The most distinctive feature of this binding site is a phenylalanine on one of the target's helices, a greasy aromatic ring touched by five side chains of the starting binder. Around it lie a few more hydrophobic residues, and around those a good deal of charge, with lysines and arginines on one side and glutamates on the other. The target is a DUF4351 domain-containing protein from Propionivibrio sp., and the binder is a minibinder of 65 residues built mainly from two helices.

Target sequence: KDLSADANTRRLAFVRERALHDEVSELRAEREKGEIEGMIKGKLEGKLEGKLEGKLEGECMLLERLIIKRFGSLTDDVRTRLRTATADQLEAWAERIFDSCTLAEIFNDH

Starting binder sequence: SEAERRLQRALVRSGFSTFGELREEVLEEAAREGSEEADRRAERRIDEILDDLADAFLDVADAMR

Everything said here about structure or binding was computed by a model; none of it was measured, and whether any of these designs really binds is unknown.

The phenylalanine is target Phe98. In the starting design, the binder's Gln8 and Leu11 on helix 1 reached it, as did Phe57, Ala61 and Met64 on helix 2. Binder Leu50 sat among target Met61, Leu62 and Arg65. Binder Asp47, Asp51, Asp55 and Asp62 faced target Arg65, Lys69 and Arg70, while binder Arg9, Arg13 and Arg23 paired with target Glu95, Glu91 and Glu57. Each round below changed the best design so far, and a mutation is written as old residue, position, new residue.

The first round tried S17A, on helix 1. For this variant, the interface with the target was predicted to bind about as well as before, so the starting design stayed the best design so far. Ser17 had no steady contact with the target, and neither did Ala17. The modelled pose shifted a little, but swapping one small side chain for another away from the interface probably had little to act on.

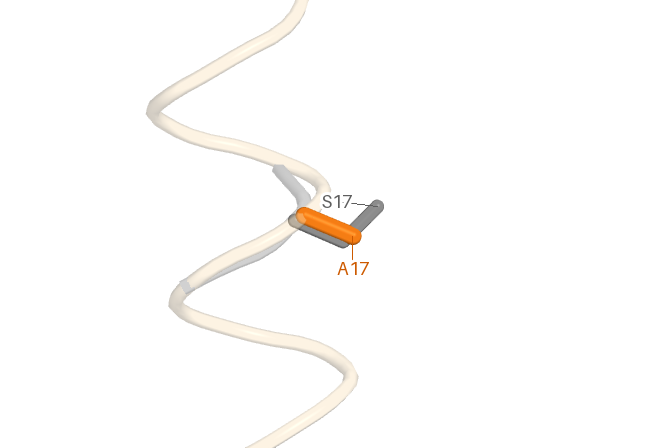
S17A on the binder, with the old side chain in gray and the new one in orange; no target residue is close enough to be drawn. Each close-up shows one of several predicted models, with close polar atoms joined by dashes; some don't hold up in repeat predictions, and the text doesn't count them.

The second round tried Q8A, also on helix 1. With Q8A in place, the binder was predicted to underperform the best design so far, which was kept. Gln8 had rested against target Phe98, and Ala8 still did, but with a much shorter side chain. The likely reason is that alanine covers less of the ring. The pose also shifted, and the side chain of binder Arg65 lost its hydrogen bonds to the backbone of target Phe98 and Ser100.

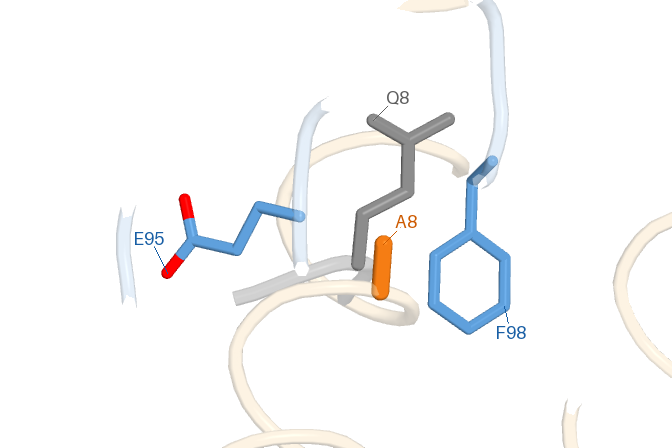
Q8A on the binder, with target Glu95 and Phe98.

The third round combined three helix 2 mutations, L50A/F57V/L58N. The predicted outcome was a large loss of affinity, and the starting design was kept. Leu50 had touched target Met61, Leu62 and Arg65; Phe57 had touched Leu66 and Phe98; Leu58 had touched Leu66 and Lys69. The model gave no trustworthy placement for the variant, so its new contacts can't be read. All three changes removed hydrophobic bulk, which may be why it fared so badly, though no single one can be blamed.

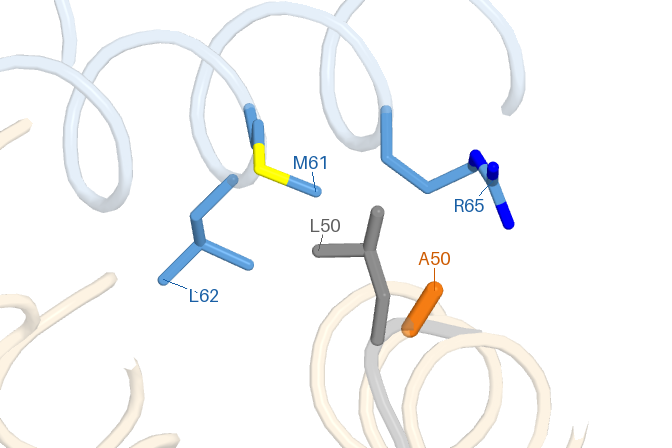
L50A on the binder, with target Met61, Leu62 and Arg65.

The next round joined A54I/D62E on helix 2 with R65Q at the binder's tail. What this set did to predicted binding was weaken it severely, and it was not carried forward. Ile54 gained contacts with target Leu62 and Leu66 while keeping Arg65 and Lys69. Glu62, however, lost the salt bridge that Asp62 had made with target Arg70, and Gln65 lost Arg65's hydrogen bonds to the target backbone. The lost polar contacts may have outweighed the added grease, but the three effects can't be separated.

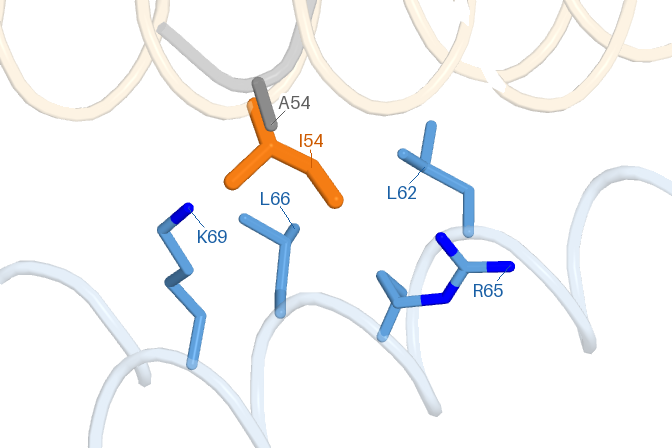
A54I on the binder, with target Leu62, Arg65, Leu66 and Lys69.

L50Q came next, returning to the middle of helix 2. With L50Q, the association of the binder with the target seemed, by prediction, to deteriorate, and the starting design remained the best. Leu50 had touched target Met61, Leu62 and Arg65. Gln50 gained hydrogen bonds, one to the side chain of Arg65 and one to the backbone of Met61, but no longer touched Leu62. A polar side chain is probably a poor substitute for leucine in this largely greasy spot, even when it finds partners.

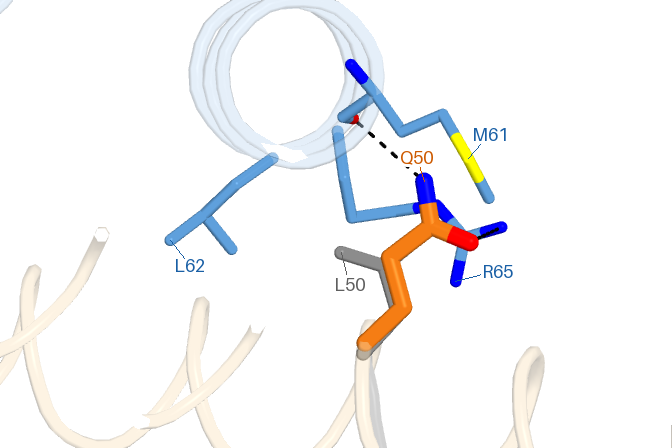
L50Q on the binder, with target Met61, Leu62 and Arg65.

R9F followed, on helix 1. For the R9F variant, the interface with the target was predicted to bind far worse, so Arg9 stayed. Arg9 had both touched target Glu95 and formed a salt bridge with it. Phe9 still lay against Glu95, but a neutral ring can't answer its negative charge. That lost pairing is the simplest explanation for the drop.

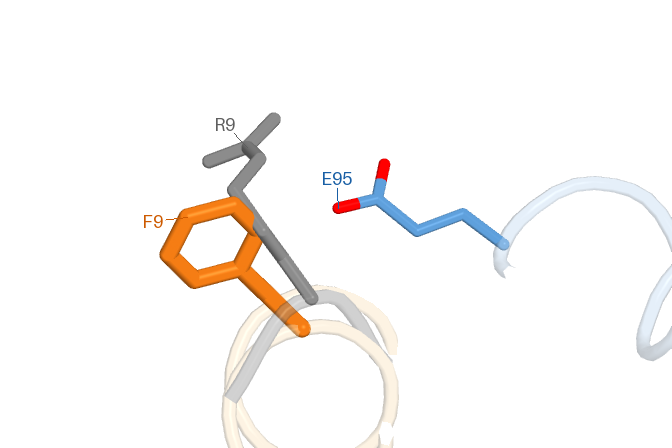
R9F on the binder, with target Glu95.

V12F enlarged a side chain at the center of helix 1. With V12F in place, the binder was predicted to underperform the best design so far by a wide margin, and valine was kept. Val12 had touched target Glu91, Ala94 and Glu95. Phe12 kept only Ala94 and reached instead for Leu66 and Phe98, while binder Leu11 and Met64 both lost their hold on Phe98. The larger ring probably crowded out neighbors that were already using that surface.

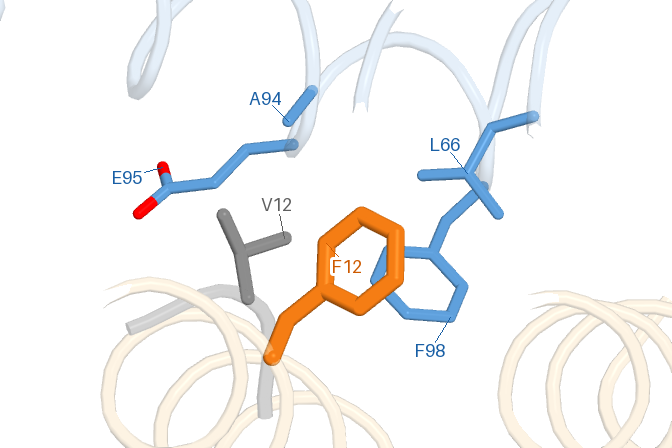
V12F on the binder, with target Leu66, Ala94, Glu95 and Phe98.

L50F returned to the leucine on helix 2. The predicted outcome was a large loss of affinity, and the starting design was kept. Leu50's contacts were with target Met61, Leu62 and Arg65; for Phe50, the model offered no placement worth trusting, so the contacts leave the result unexplained. Phenylalanine is as greasy as leucine but bulkier, so size may be the problem.

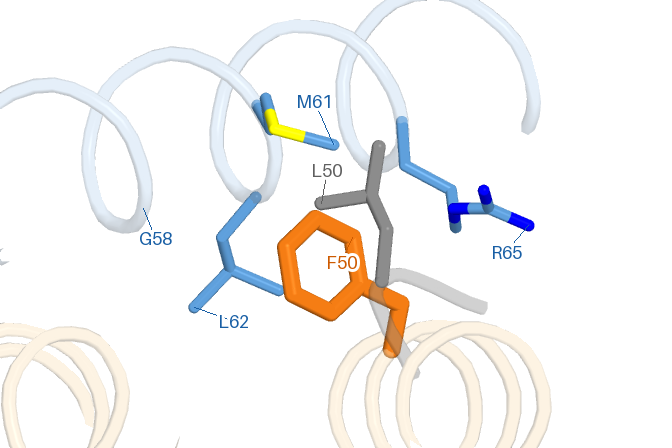
L50F on the binder, with target Gly58, Met61, Leu62 and Arg65.

A61V was the next mutation, near the end of helix 2. What A61V did to predicted binding was strengthen it, and it became part of the best design so far. Ala61 had touched only target Phe98; Val61 touched Phe98 and also Ile97. The extra hydrophobic bulk probably covers more of this greasy patch. The pose shifted as well, with binder Glu24 gaining a salt bridge to target Lys51 and binder Phe16 losing its contact with Ala94.

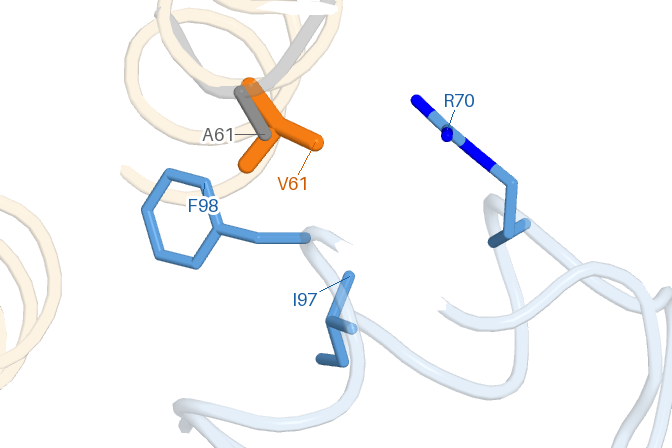
A61V on the binder, with target Arg70, Ile97 and Phe98.

Starting from the design with Val61, the next round tried Q8A/F19I/V60S. With these three, the association of the binder with the target seemed to deteriorate sharply in the prediction, and they were dropped. Ala8 still touched target Phe98. Ile19 kept Gly58 but lost the contacts Phe19 had made with Met61 and Leu62. Position 60 touched nothing steadily before or after. Less hydrophobic cover at positions 8 and 19 could account for the fall, though the set doesn't show how much each contributed.

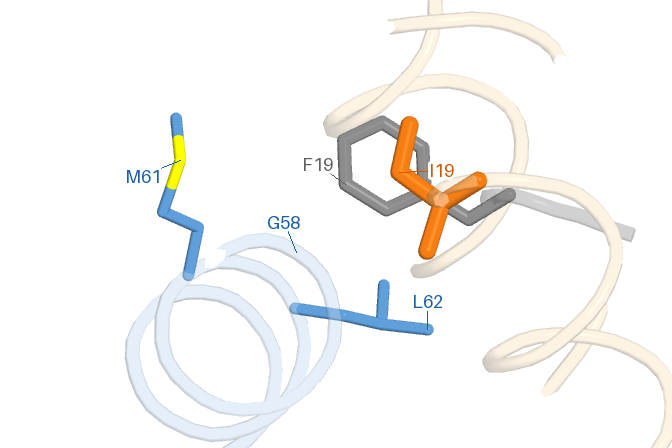
F19I on the binder, with target Gly58, Met61 and Leu62.

The next set was E24D/D47E/R65S, spread over both helices and the tail. For this variant, the interface with the target was predicted to bind about as well as before, so the design with Val61 was retained. Asp24 lost Glu24's contact and salt bridge with target Lys51, perhaps because its side chain is shorter. Glu47 kept the salt bridge to target Arg65. Ser65 gave up the hydrogen bonds binder Arg65 had made to the backbone of Ile97, Phe98 and Ser100, but it also removed a positive charge from beside target Arg70. Those effects may have roughly cancelled.

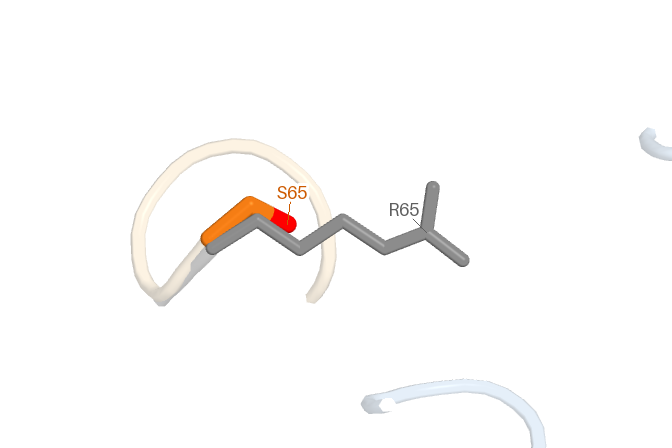
R65S on the binder; no target residue is close enough to be drawn.

Another combination, Q8K/L11I/D59R, followed. With it in place, the binder was predicted to outperform the best design so far, and all three mutations were carried forward. Lys8 kept the contact with target Phe98 and added a salt bridge to Asp99. Ile11 held on to Phe98, as Leu11 had, and position 59 had no steady target contact in either form. The new charge pairing is the clearest gain, but the three were never tested apart, so the credit stays shared.

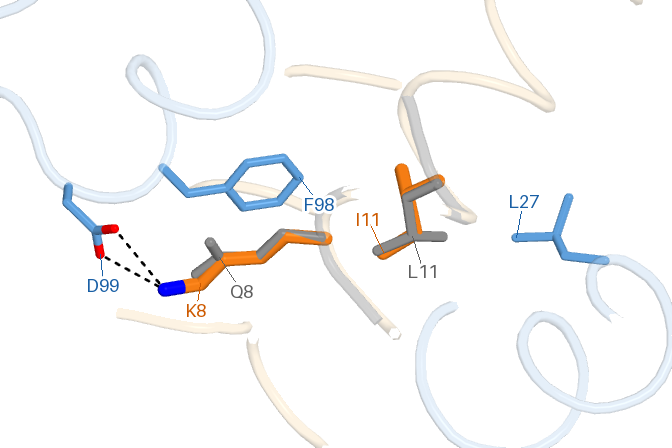
Q8K and L11I on the binder, with target Leu27, Phe98 and Asp99.

E2P changed a residue near the start of helix 1. The predicted outcome was no clear change in affinity, and Glu2 was kept. Neither Glu2 nor Pro2 had a steady contact with the target, although the pose shifted. Proline is usually disruptive inside a helix but much better tolerated in its first turn, which may be why it did little harm here.

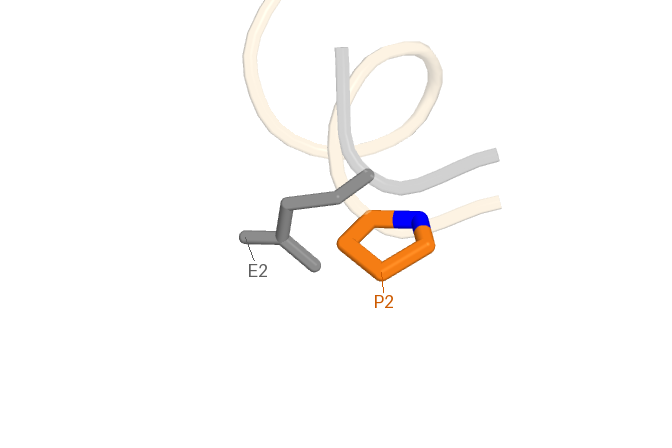
E2P on the binder; no target residue is close enough to be drawn.

G15Q/E48D/F57L came next. What this set did to predicted binding was weaken it severely, and it was not kept. Residue 15 only grazed target Leu62 in both forms, and residue 48 had no steady contact in either. Phe57 had touched target Leu66 and Phe98; Leu57 touched Leu66 and Leu62 but not Phe98, and binder Ile11 let go of Phe98 too. Losing cover over that ring may explain the fall, though F57L was not tested alone.

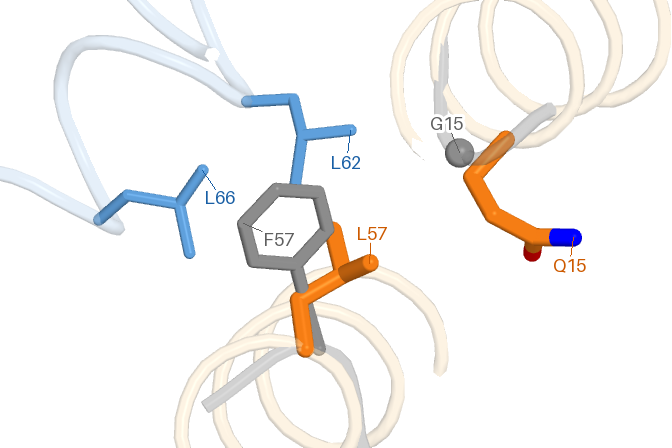
F57L and G15Q on the binder, with target Leu62 and Leu66.

The following round placed E4R/L7E/F19I on helix 1. With these mutations, the association of the binder with the target seemed, in the prediction, to hold at about the same level, so the best design so far was unchanged. Position 4 had no steady contact before or after, and Leu7 had only grazed target Val24. Ile19 kept Gly58 and exchanged Met61 for Leu62. Binder Arg23 lost its salt bridge with Glu57, while Arg13 and Phe16 gained contacts with Glu91 and Ala94. Gains and losses may have balanced.

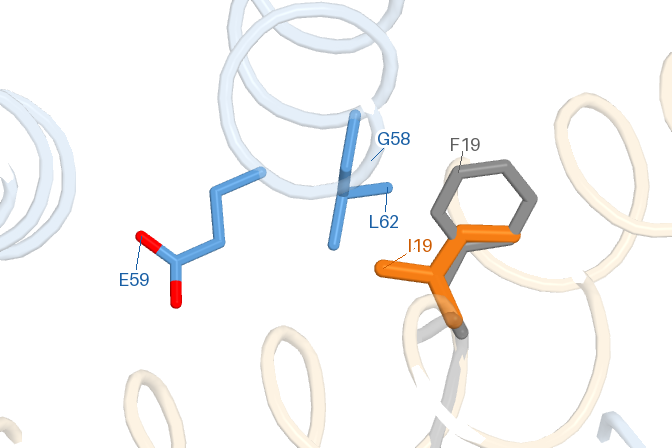
F19I on the binder, with target Gly58, Glu59 and Leu62.

F19Y/L50M/D55P was the next set. For this variant, the interface with the target was predicted to bind far worse, and it was discarded. Tyr19 kept Gly58 and swapped Met61 for Leu62, and Met50 touched the same three residues as Leu50. Pro55 still touched target Lys69 but could not form Asp55's salt bridge with it, and binder Asp47 and Asp51 lost salt bridges as well. Proline tends to disturb a helix when placed well inside it, so D55P is a reasonable suspect, though not an isolated one.

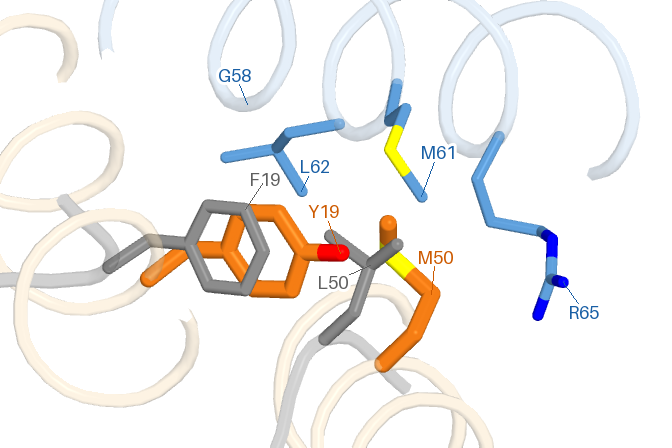
L50M and F19Y on the binder, with target Gly58, Met61, Leu62 and Arg65.

L53T altered a residue in helix 2. With L53T in place, the binder was predicted to match the best design so far, more or less, and Leu53 was kept. Leu53 had only grazed target Leu62, while Thr53 rested on it more firmly, and binder Phe19 gained a contact there too. Threonine is smaller and more polar than leucine, so the closer contact may have been offset by reduced greasiness.

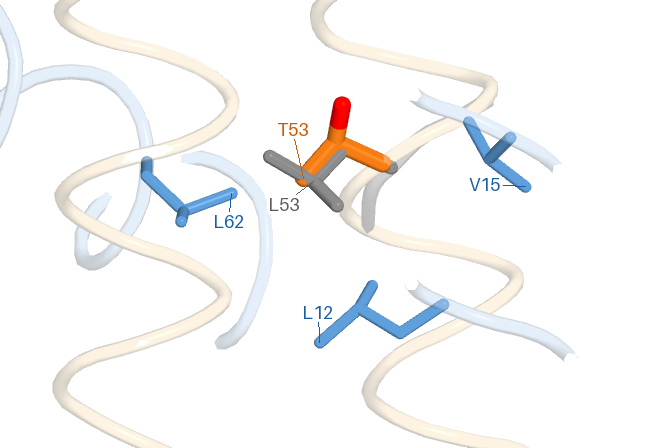
L53T on the binder, with target Leu12, Val15 and Leu62.

The overall best design therefore carries A61V together with Q8K/L11I/D59R, and it was predicted to bind better than the starting design.

Final binder sequence: SEAERRLKRAIVRSGFSTFGELREEVLEEAAREGSEEADRRAERRIDEILDDLADAFLRVVDAMR

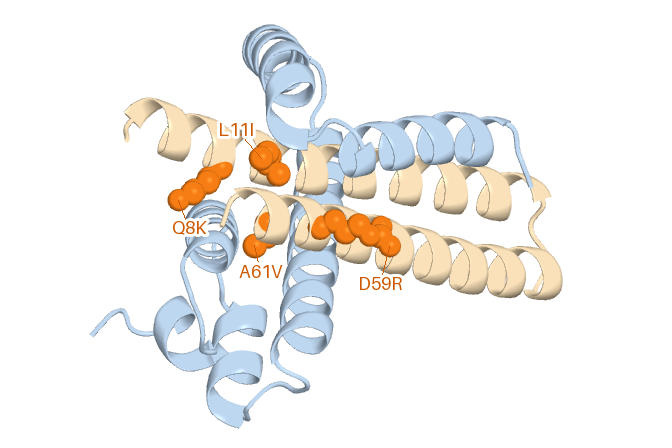
The whole final complex, with the target in pale blue, the binder in pale orange, and the side chains that differ from the start as orange spheres.

Taken together, the predictions favor a binder that covers target Phe98 with hydrophobic side chains and surrounds it with matched charges. Position 61 gives the cleanest lesson: valine was favored over alanine. Position 57 seems to want phenylalanine, since both sets that replaced it fared much worse, though neither isolated it. Position 11 accepted isoleucine within a favorable set. At position 8, alanine alone was unfavorable, while lysine, able to pair with target Asp99, arrived in that same favorable set.

Position 50 favors leucine. Glutamine and phenylalanine each did worse there alone, and alanine and methionine appeared only in sets that failed. Position 12 favors valine over a large ring. Position 9 favors arginine, opposite target Glu95. On helix 2, acidic side chains at 47, 51, 55 and 62 suit target Arg65, Lys69 and Arg70; glutamate could stand in at 47 without evident harm, but at 62 it lost its partner in a set that fared badly.

Position 19 is less settled, as isoleucine appeared in one set that failed badly and another that held level. Positions 2, 17 and 53 tolerated their single changes. What the predictions advise against is polar or oversized side chains at position 50, an aromatic ring at 9 or 12, and, more tentatively, proline within helix 2.